Interviewer: The target is the transcriptional repressor RcnR from Enterobacteriaceae: MSHTIRDKQKLKARASKIQGQVVALKKMLDEPHECAAVLQQIAAIRGAVNGLMREVIKRSSDGTHRSPGG

The starting antibody Fv, numbered sequentially along each chain, is: VH: QVQLQQSGPRLVRPSQTLSLTCAISGDSVSSSTQYWSWIRQSPSRGLEWLGRTLAGESDINDYAVSVKSRITVNPDTSRNQFTLQLNSVTPEDTALYYCARAMGNYLTGGDTIDYWGQGTLVTVSS VL: QSALTQPASVSGSPGQSITISCTGTSSDGDFSDGVSWYQQHPDKAPKVLLYEVSKRPSGVSSRFSGSKSGNTASLTISGLQAEDQADYHCSSDAEDDILVFGGGTKLTVL

Predicted complex (target, then binder):
């Protein structure tokens, strides 16, 4: 199984956006914040990680076409 | 107050490397919570994000698809600066180049640019 | 990669409200919540007006507001003033890149 250069760029971009969300979380923790806001950011990161996992699975599947979950 | 001061040559010949420097005052290039970025502007392509760096023990860099094979962005913590190197330039790289600081988008992890340098017009011509 | 589409120009009179649109090219999903707007006067660097669709940084007038519906984000300028005459750019993350910009909209104040 192989990924095209464009497919790899898309997966790396998703990973870089997860990185950006973590950087934003660190900034949030340096500032006055509510616990609810921190938890919401953690949930967003978890969702983005799940989305990346689904994209990796989808691009690895040769004989199937699956829609990403919602 | 954050200020970004750019320097570098304004004329570069095709096939050479474009190099620009951005000096930071009022913030640290080594902040683990800020990305330092390069953006260019031309009449034909408008504003175009080129890349960003997050300084650290090992720098973490992201580059635009269109320039990924030719670009390097490096922080210099000793001078509180960061640089752009764009290799193998062509006349299509003629543009007004900005250095910038990005504040992150919490939900998407993309960038919003909250401070811009003054801009350096770089002409690539024989 | 996806492009962001803005009208080339819009115009309005002092005191009016105007709206500038920014449409993503994706046919299926909601437009990103990472939309930002920048104002650029001639010979000046852009300045951020809004981020995350509708949030205003400190020092930006409340005359600037933002919204998103479906695949289109909007910048609204109320109480239009002569100094609002400028170029306006939207930006968002894209499938392949951390940040892409729209083509820009020239606002003329008549």
């Amino acid at each position: 199984m192989s990924h095209t250069i464009r497919d790899k760029q898309k997966l790396k971009a998703r990973a870089s956006k997860i990185q950006g969300q973590v950087v934003a979380l660190k900034k949030m923790l340096d500032e006055p914040h509510e616990c609810a806001a921190v938890l919401q950011q953690i949930a967003a990161i978890r969702g983005a990680v799940n989305g990346l996992m689904r994209e990796v699975i989808k691009r690895s599947s040769d004989g199937t076409h699956r829609s990403p979950g919602g | 107050q954050v200020q970004l001061q750019q320097s570098g040559p304004r004329l570069v010949r095709p096939s050479q490397t474009l190099s620009l420097t951005c000096a930071i005052s009022g913030d640290s290039v080594s902040s683990s919570t800020q990305y330092w970025s390069w953006i260019r502007q031309s009449p034909s392509r408008g504003l175009e994000w080129l890349g960003r760096t997050l300084a650290g023990e090992s720098d973490i860099n992201d580059y635009a698809v269109s320039v990924k094979s030719r670009i390097t962005v490096n922080p210099d913590t000793s001078r509180n600066q960061f640089t752009l190197q764009l290799n193998s330039v062509t006349p299509e790289d003629t543009a007004l180049y900005y250095c910038a600081r990005a504040m992150g988008n919490y939900l998407t992890g993309g960038d919003t640019i909250d401070y811009w340098g003054q801009g350096t017009l770089v002409t690539v011509s024989s | 990669q996806s492009a962001l589409t803005q009208p080339a120009s819009v115009s309005g009179s002092p005191g009016q409200s105007i709206t500038i649109s920014c449409t993503g090219t994706s046919s299926d999903g909601d437009f990103s919540d990472g939309v930002s707007w920048y104002q650029q006067h001639p010979d000046k660097a852009p300045k951020v007006l809004l981020y995350e669709v509708s949030k205003r940084p400190s020092g930006v007038s409340s005359r600037f507001s933002g919204s998103k519906s479906g695949n289109t984000a909007s910048l609204t300028i109320s109480g239009l003033q002569a100094e609002d005459q400028a170029d306006y750019h939207c930006s968002s993350d894209a499938e392949d890149d951390i940040l892409v910009f729209g083509g820009g909209t020239k606002l003329t104040v008549l």

Designer: Every structure and outcome here is predicted by a model, with no binding measurements behind it.

Interviewer: What does D to E at position 97 of VL do?

Designer: VL D97, in CDR-L3, only grazes RcnR's A13 and K17. The mutant comes out ahead in the prediction and becomes the working design. Glutamate grazes the same two residues, so the contacts don't explain the gain.

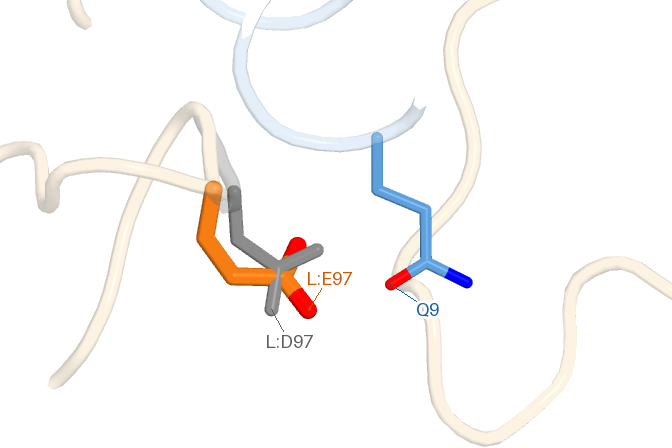
VL D to E at position 97 near target Q9, with the old side chain gray, the new one orange and target residues blue. These views use one predicted model apiece and draw its polar contacts as dashes; the text follows the consensus of the predictions, so the two can differ.

Interviewer: And G to A at position 109 of VH?

Designer: This CDR-H3 glycine lies lightly against target S16, K17, G20 and Q21. The mutation is a predicted loss, so glycine stays. Alanine packs against target K17, and VH L107 meets target Q40. Despite those added contacts, even a methyl group may crowd this spot or restrict the loop.

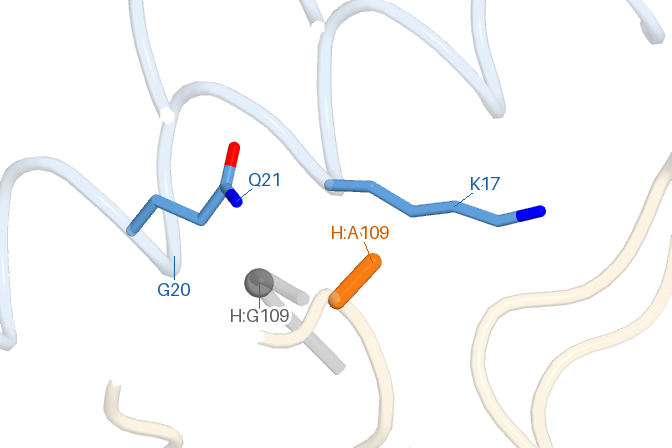
VH G to A at position 109, with target K17, G20 and Q21.

Interviewer: What about E to W at position 95 of VL?

Designer: VL E95, in CDR-L3, rests against target K10 and forms a salt bridge with it. Tryptophan comes out behind in the prediction and is dropped. It lies against target R6 and K10, but that surface probably cannot make up for the lost charge pair.

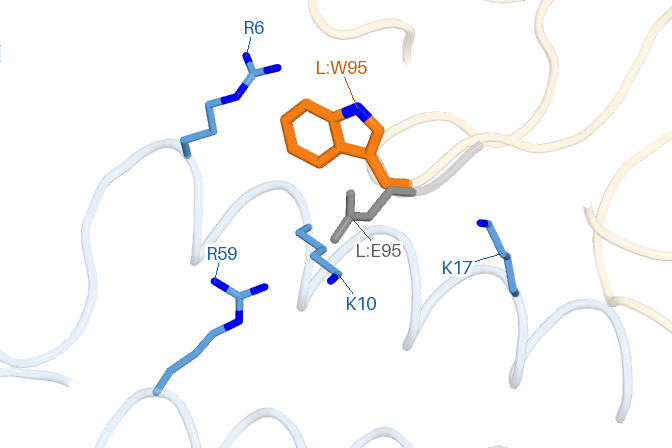
VL E to W at position 95, with target R6, K10, K17 and R59.

Interviewer: How does R to Q at position 52 of VH fare?

Designer: VH R52, in CDR-H2, hydrogen-bonds to the backbone of target S16. The predicted loss is large, and arginine stays. The model cannot place this mutant reliably, so its contacts are unknown. Glutamine may be too short to reach that backbone.

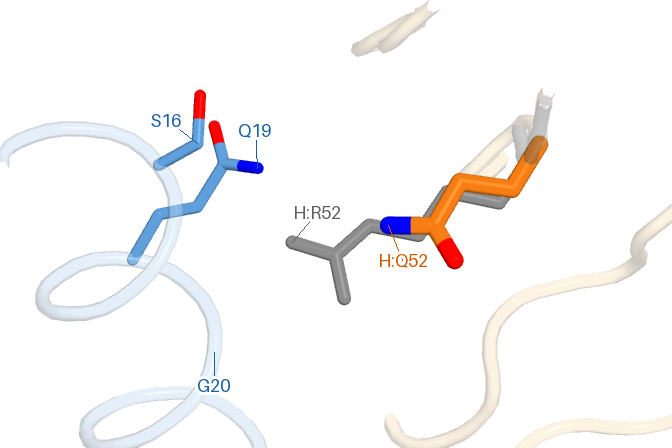
VH R to Q at position 52, overlaid on the working design's pose, with target S16, Q19 and G20.

Interviewer: What follows from N to G at position 105 of VH?

Designer: VH N105, in CDR-H3, has no consistent contact with RcnR. The prediction is about level, so asparagine remains. Glycine brushes target G20, Q21, A24 and Q41, while VH K68 gains a hydrogen bond to target Q9 and VH L107 meets target Q40, all without evident benefit.

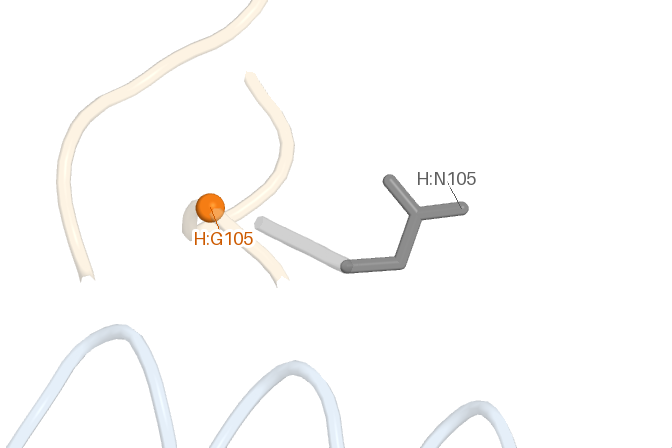
VH N to G at position 105, with the earlier binder overlaid on the mutant's pose.

Interviewer: And T to S at position 108 of VH?

Designer: This CDR-H3 threonine just reaches target K17 and Q21. The prediction is essentially unchanged, and threonine stays. Serine makes the same faint contacts, suggesting that the methyl group matters little.

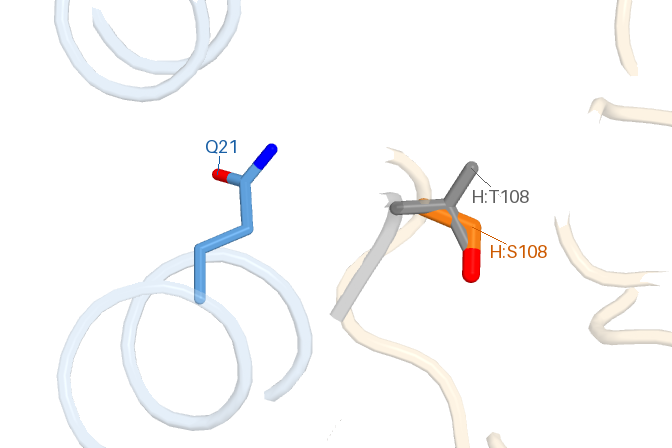
VH T to S at position 108, beside target Q21.

Interviewer: What happens with Y to K at position 106 of VH?

Designer: In the working design, this CDR-H3 tyrosine only skims target Q21, A24 and Q41. Lysine brings a predicted gain and is carried forward. Its backbone hydrogen-bonds to target Q21 and Q41, and it packs against A24, M28 and Q41. No salt bridge appears, so the slimmer side chain may help by letting the backbone settle closer.

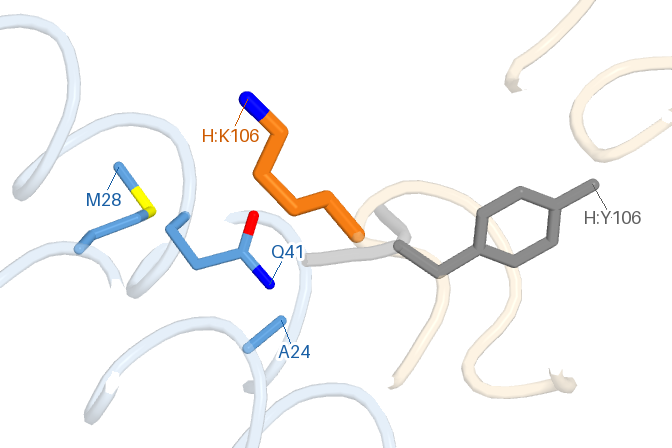
VH Y to K at position 106, with target A24, M28 and Q41.

Interviewer: What about G to P at position 104 of VH?

Designer: VH G104, also in CDR-H3, makes glancing contact with target G20 and A24. Proline comes out ahead in the prediction and joins the working design. Its ring sits on target G20, V23 and A24, plausibly covering a nonpolar patch of helix while stiffening the loop. Meanwhile, VH L54 replaces VH I60 against target Q19, and VH K106 no longer packs against target A24.

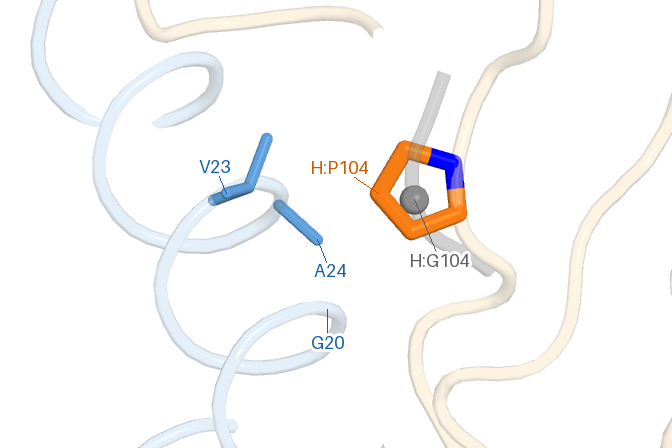
VH G to P at position 104, with target G20, V23 and A24.

Interviewer: And S to T at position 32 of VH?

Designer: VH S32, in CDR-H1, hydrogen-bonds to target K26. The mutant is about even in the prediction, so serine stays. Threonine keeps the bond, presumably because it also offers a hydroxyl.

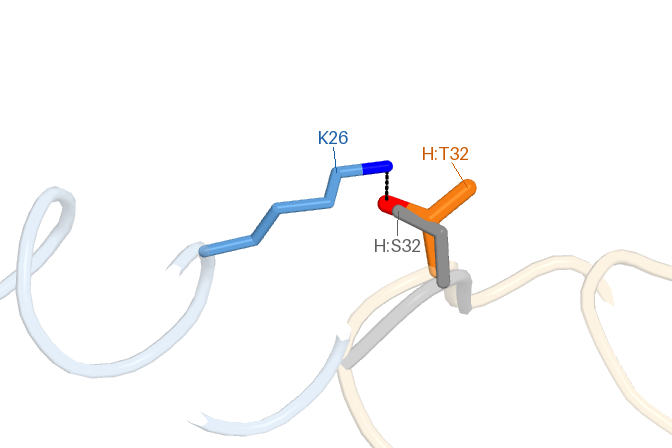
VH S to T at position 32, beside target K26.

Interviewer: What does Y to S at position 35 of VH do?

Designer: This CDR-H1 tyrosine hydrogen-bonds to target Q19 and covers G20 and V23. Serine falls far behind in the prediction and is set aside. It makes no lasting contact. VH S32 and VH T33 also lose their contacts with target K26, and VH K106 its bond to target Q21, although the VL D96 backbone gains one to target Q9. The ring probably helps seat the surrounding interface.

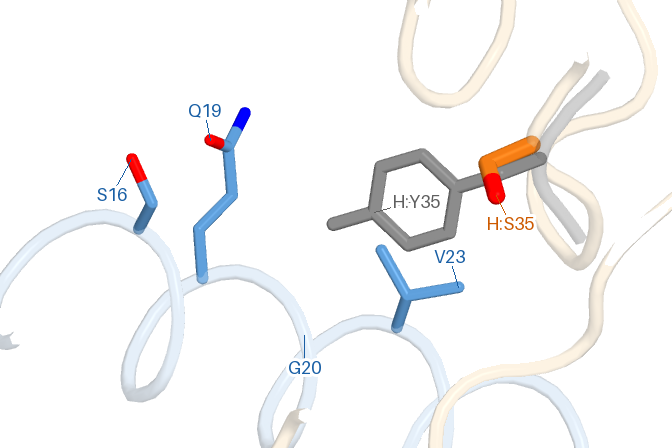
VH Y to S at position 35, with target S16, Q19, G20 and V23.

Interviewer: How about E to L at position 95 of VL?

Designer: The glutamate still pairs with target K10. Leucine gives a large predicted loss and is not kept. It lies against target R14, with a backbone hydrogen bond to K17. Among other shifts, VL D96 forms a salt bridge with target R14, while VH K106 loses its bond to target Q21 and its packing against Q41. As with tryptophan, losing the charge pair is the likely cost.

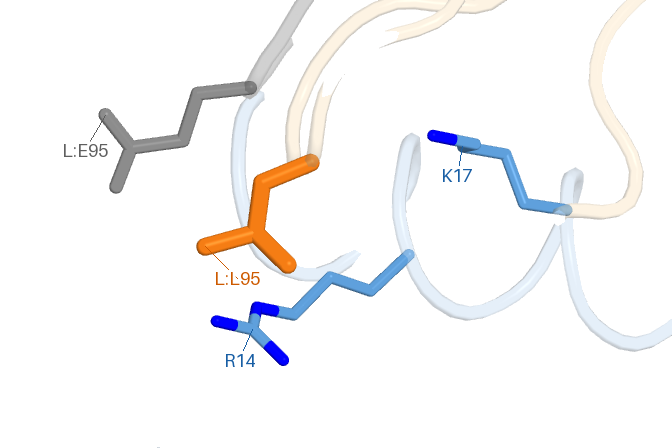
VL E to L at position 95, with the earlier binder overlaid on the mutant's pose near target R14 and K17.

Interviewer: And Y to L at position 35 of VH?

Designer: That is the tyrosine on target Q19, G20 and V23. Leucine comes out behind in the prediction, so tyrosine remains. Leucine finds no stable contact, and VH M103 loses its packing against target K27. Hydrophobicity alone apparently cannot replace the ring's reach and hydroxyl.

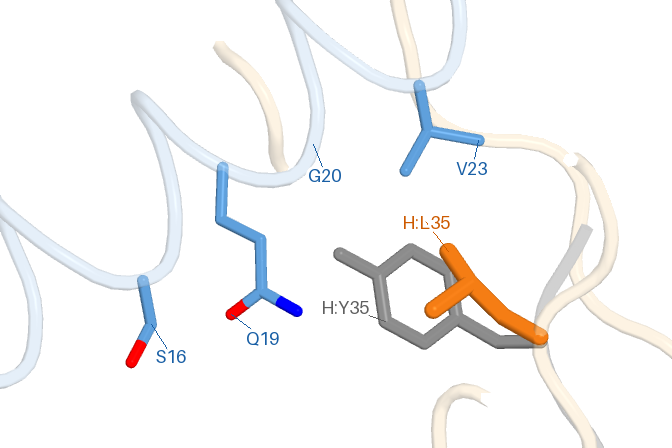
VH Y to L at position 35, with target S16, Q19, G20 and V23.

Interviewer: What comes of S to Q at position 32 of VH?

Designer: Serine supplies the hydrogen bond to target K26. The prediction is roughly a tie, leaving the working design as it is. Glutamine keeps that bond, while VH Y35 and VH I60 pack against target Q19 in place of VH L54. The position seems to accept polar partners of different lengths.

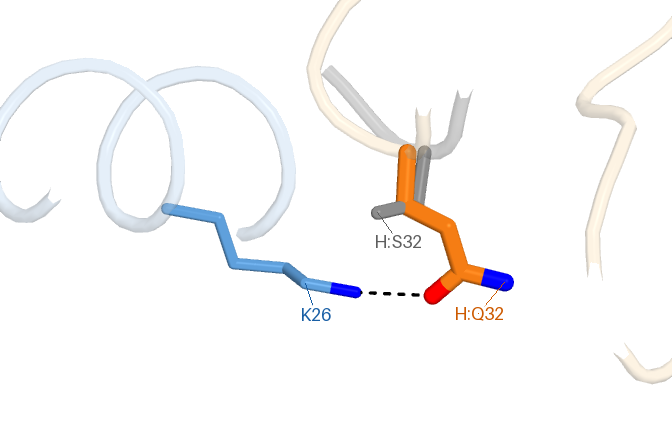
VH S to Q at position 32, beside target K26.

Interviewer: What about G to I at position 109 of VH?

Designer: The glycine still grazes target S16, K17, G20 and Q21. Isoleucine lands far behind in the prediction and is discarded. No dependable pose emerges, so I can only infer that a branched side chain fits poorly this close to the helix.

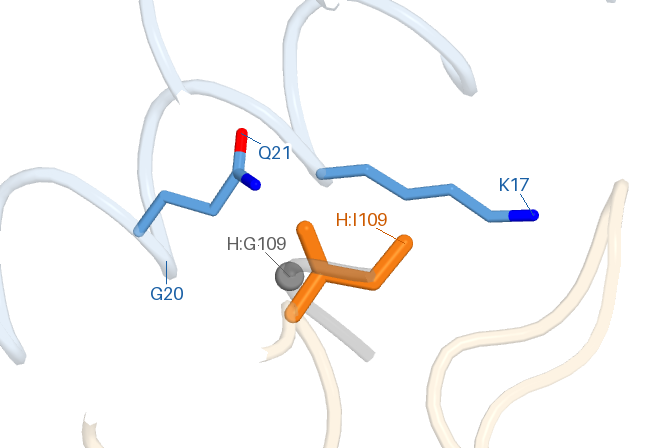
VH G to I at position 109, with target K17, G20 and Q21.

Interviewer: And G to Y at position 109 of VH?

Designer: From the same light glycine contacts, this is a large predicted loss, and glycine stays. Tyrosine presses against target K17, Q21 and A48. Contacts form elsewhere with target K26 and Q19, but VH Y35 loses its packing against target G20, VH L54 its packing against Q19, and VH K106 its bond to Q21. The bulk seems to displace neighbouring parts of the interface.

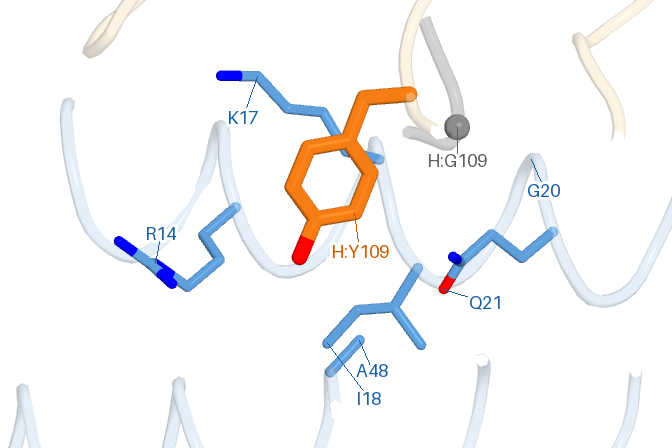
VH G to Y at position 109, with target residues including K17, G20, Q21 and A48.

Interviewer: How does K to P at position 106 of VH fare?

Designer: The lysine packs against target M28 and Q41, and its backbone bonds to Q21 and Q41. Proline comes out about level in the prediction, so lysine is retained. The packing goes but both hydrogen bonds survive, suggesting that backbone placement matters more here than charge.

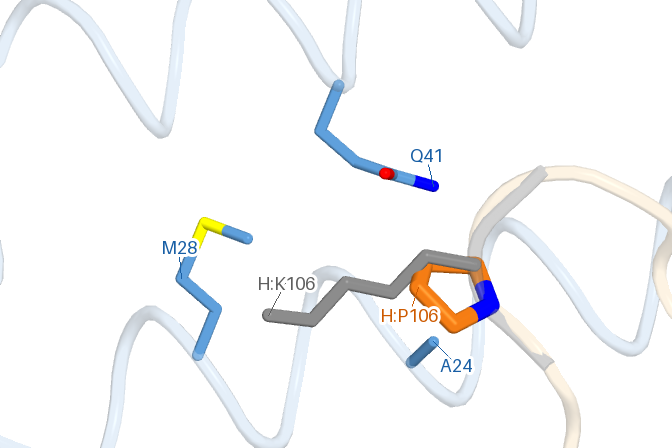
VH K to P at position 106, with target A24, M28 and Q41.

Interviewer: Which design is best overall?

Designer: The one carrying D to E at position 97 of VL, Y to K at position 106 of VH and G to P at position 104 of VH. It comes out far ahead of the start in the prediction, with a confidently modelled interface.

Its sequence is: VH: QVQLQQSGPRLVRPSQTLSLTCAISGDSVSSSTQYWSWIRQSPSRGLEWLGRTLAGESDINDYAVSVKSRITVNPDTSRNQFTLQLNSVTPEDTALYYCARAMPNKLTGGDTIDYWGQGTLVTVSS VL: QSALTQPASVSGSPGQSITISCTGTSSDGDFSDGVSWYQQHPDKAPKVLLYEVSKRPSGVSSRFSGSKSGNTASLTISGLQAEDQADYHCSSDAEDEILVFGGGTKLTVL

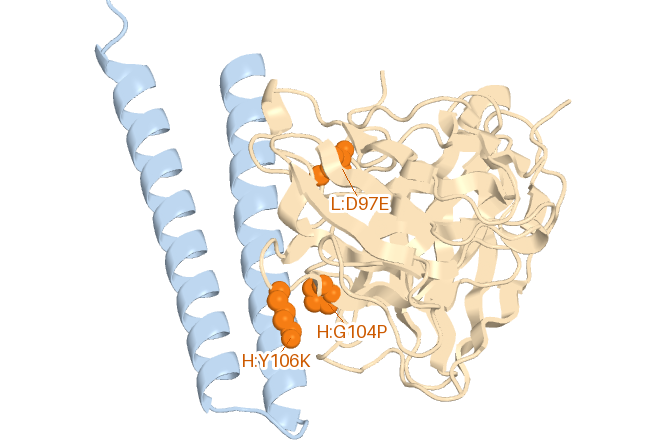
The whole final complex, with RcnR pale blue, the binder pale orange and side chains that differ from the start as orange spheres.

Interviewer: What does RcnR want from a binder?

Designer: The predictions favor a close fit along the target's helical face from S16 to M28. That means tyrosine at VH 35 for target Q19, G20 and V23, arginine at VH 52 to reach the S16 backbone, and proline at VH 104 over G20, V23 and A24. VH 106 should present its backbone to target Q21 and Q41, as lysine and proline both do.

On VL, they favor acidic residues facing the target's lysines, particularly VL E95 opposite K10. VL D93 pairs with target K17, though no mutant tests it, and glutamate is preferred to aspartate at VL 97 for reasons that remain unclear.

VH 32 tolerates threonine or glutamine, VH 105 glycine and VH 108 serine. The predictions argue against adding a side chain at VH G109, shortening VH Y35 or VH R52, or trading the charge of VL E95 for hydrophobic bulk, even when new contacts appear.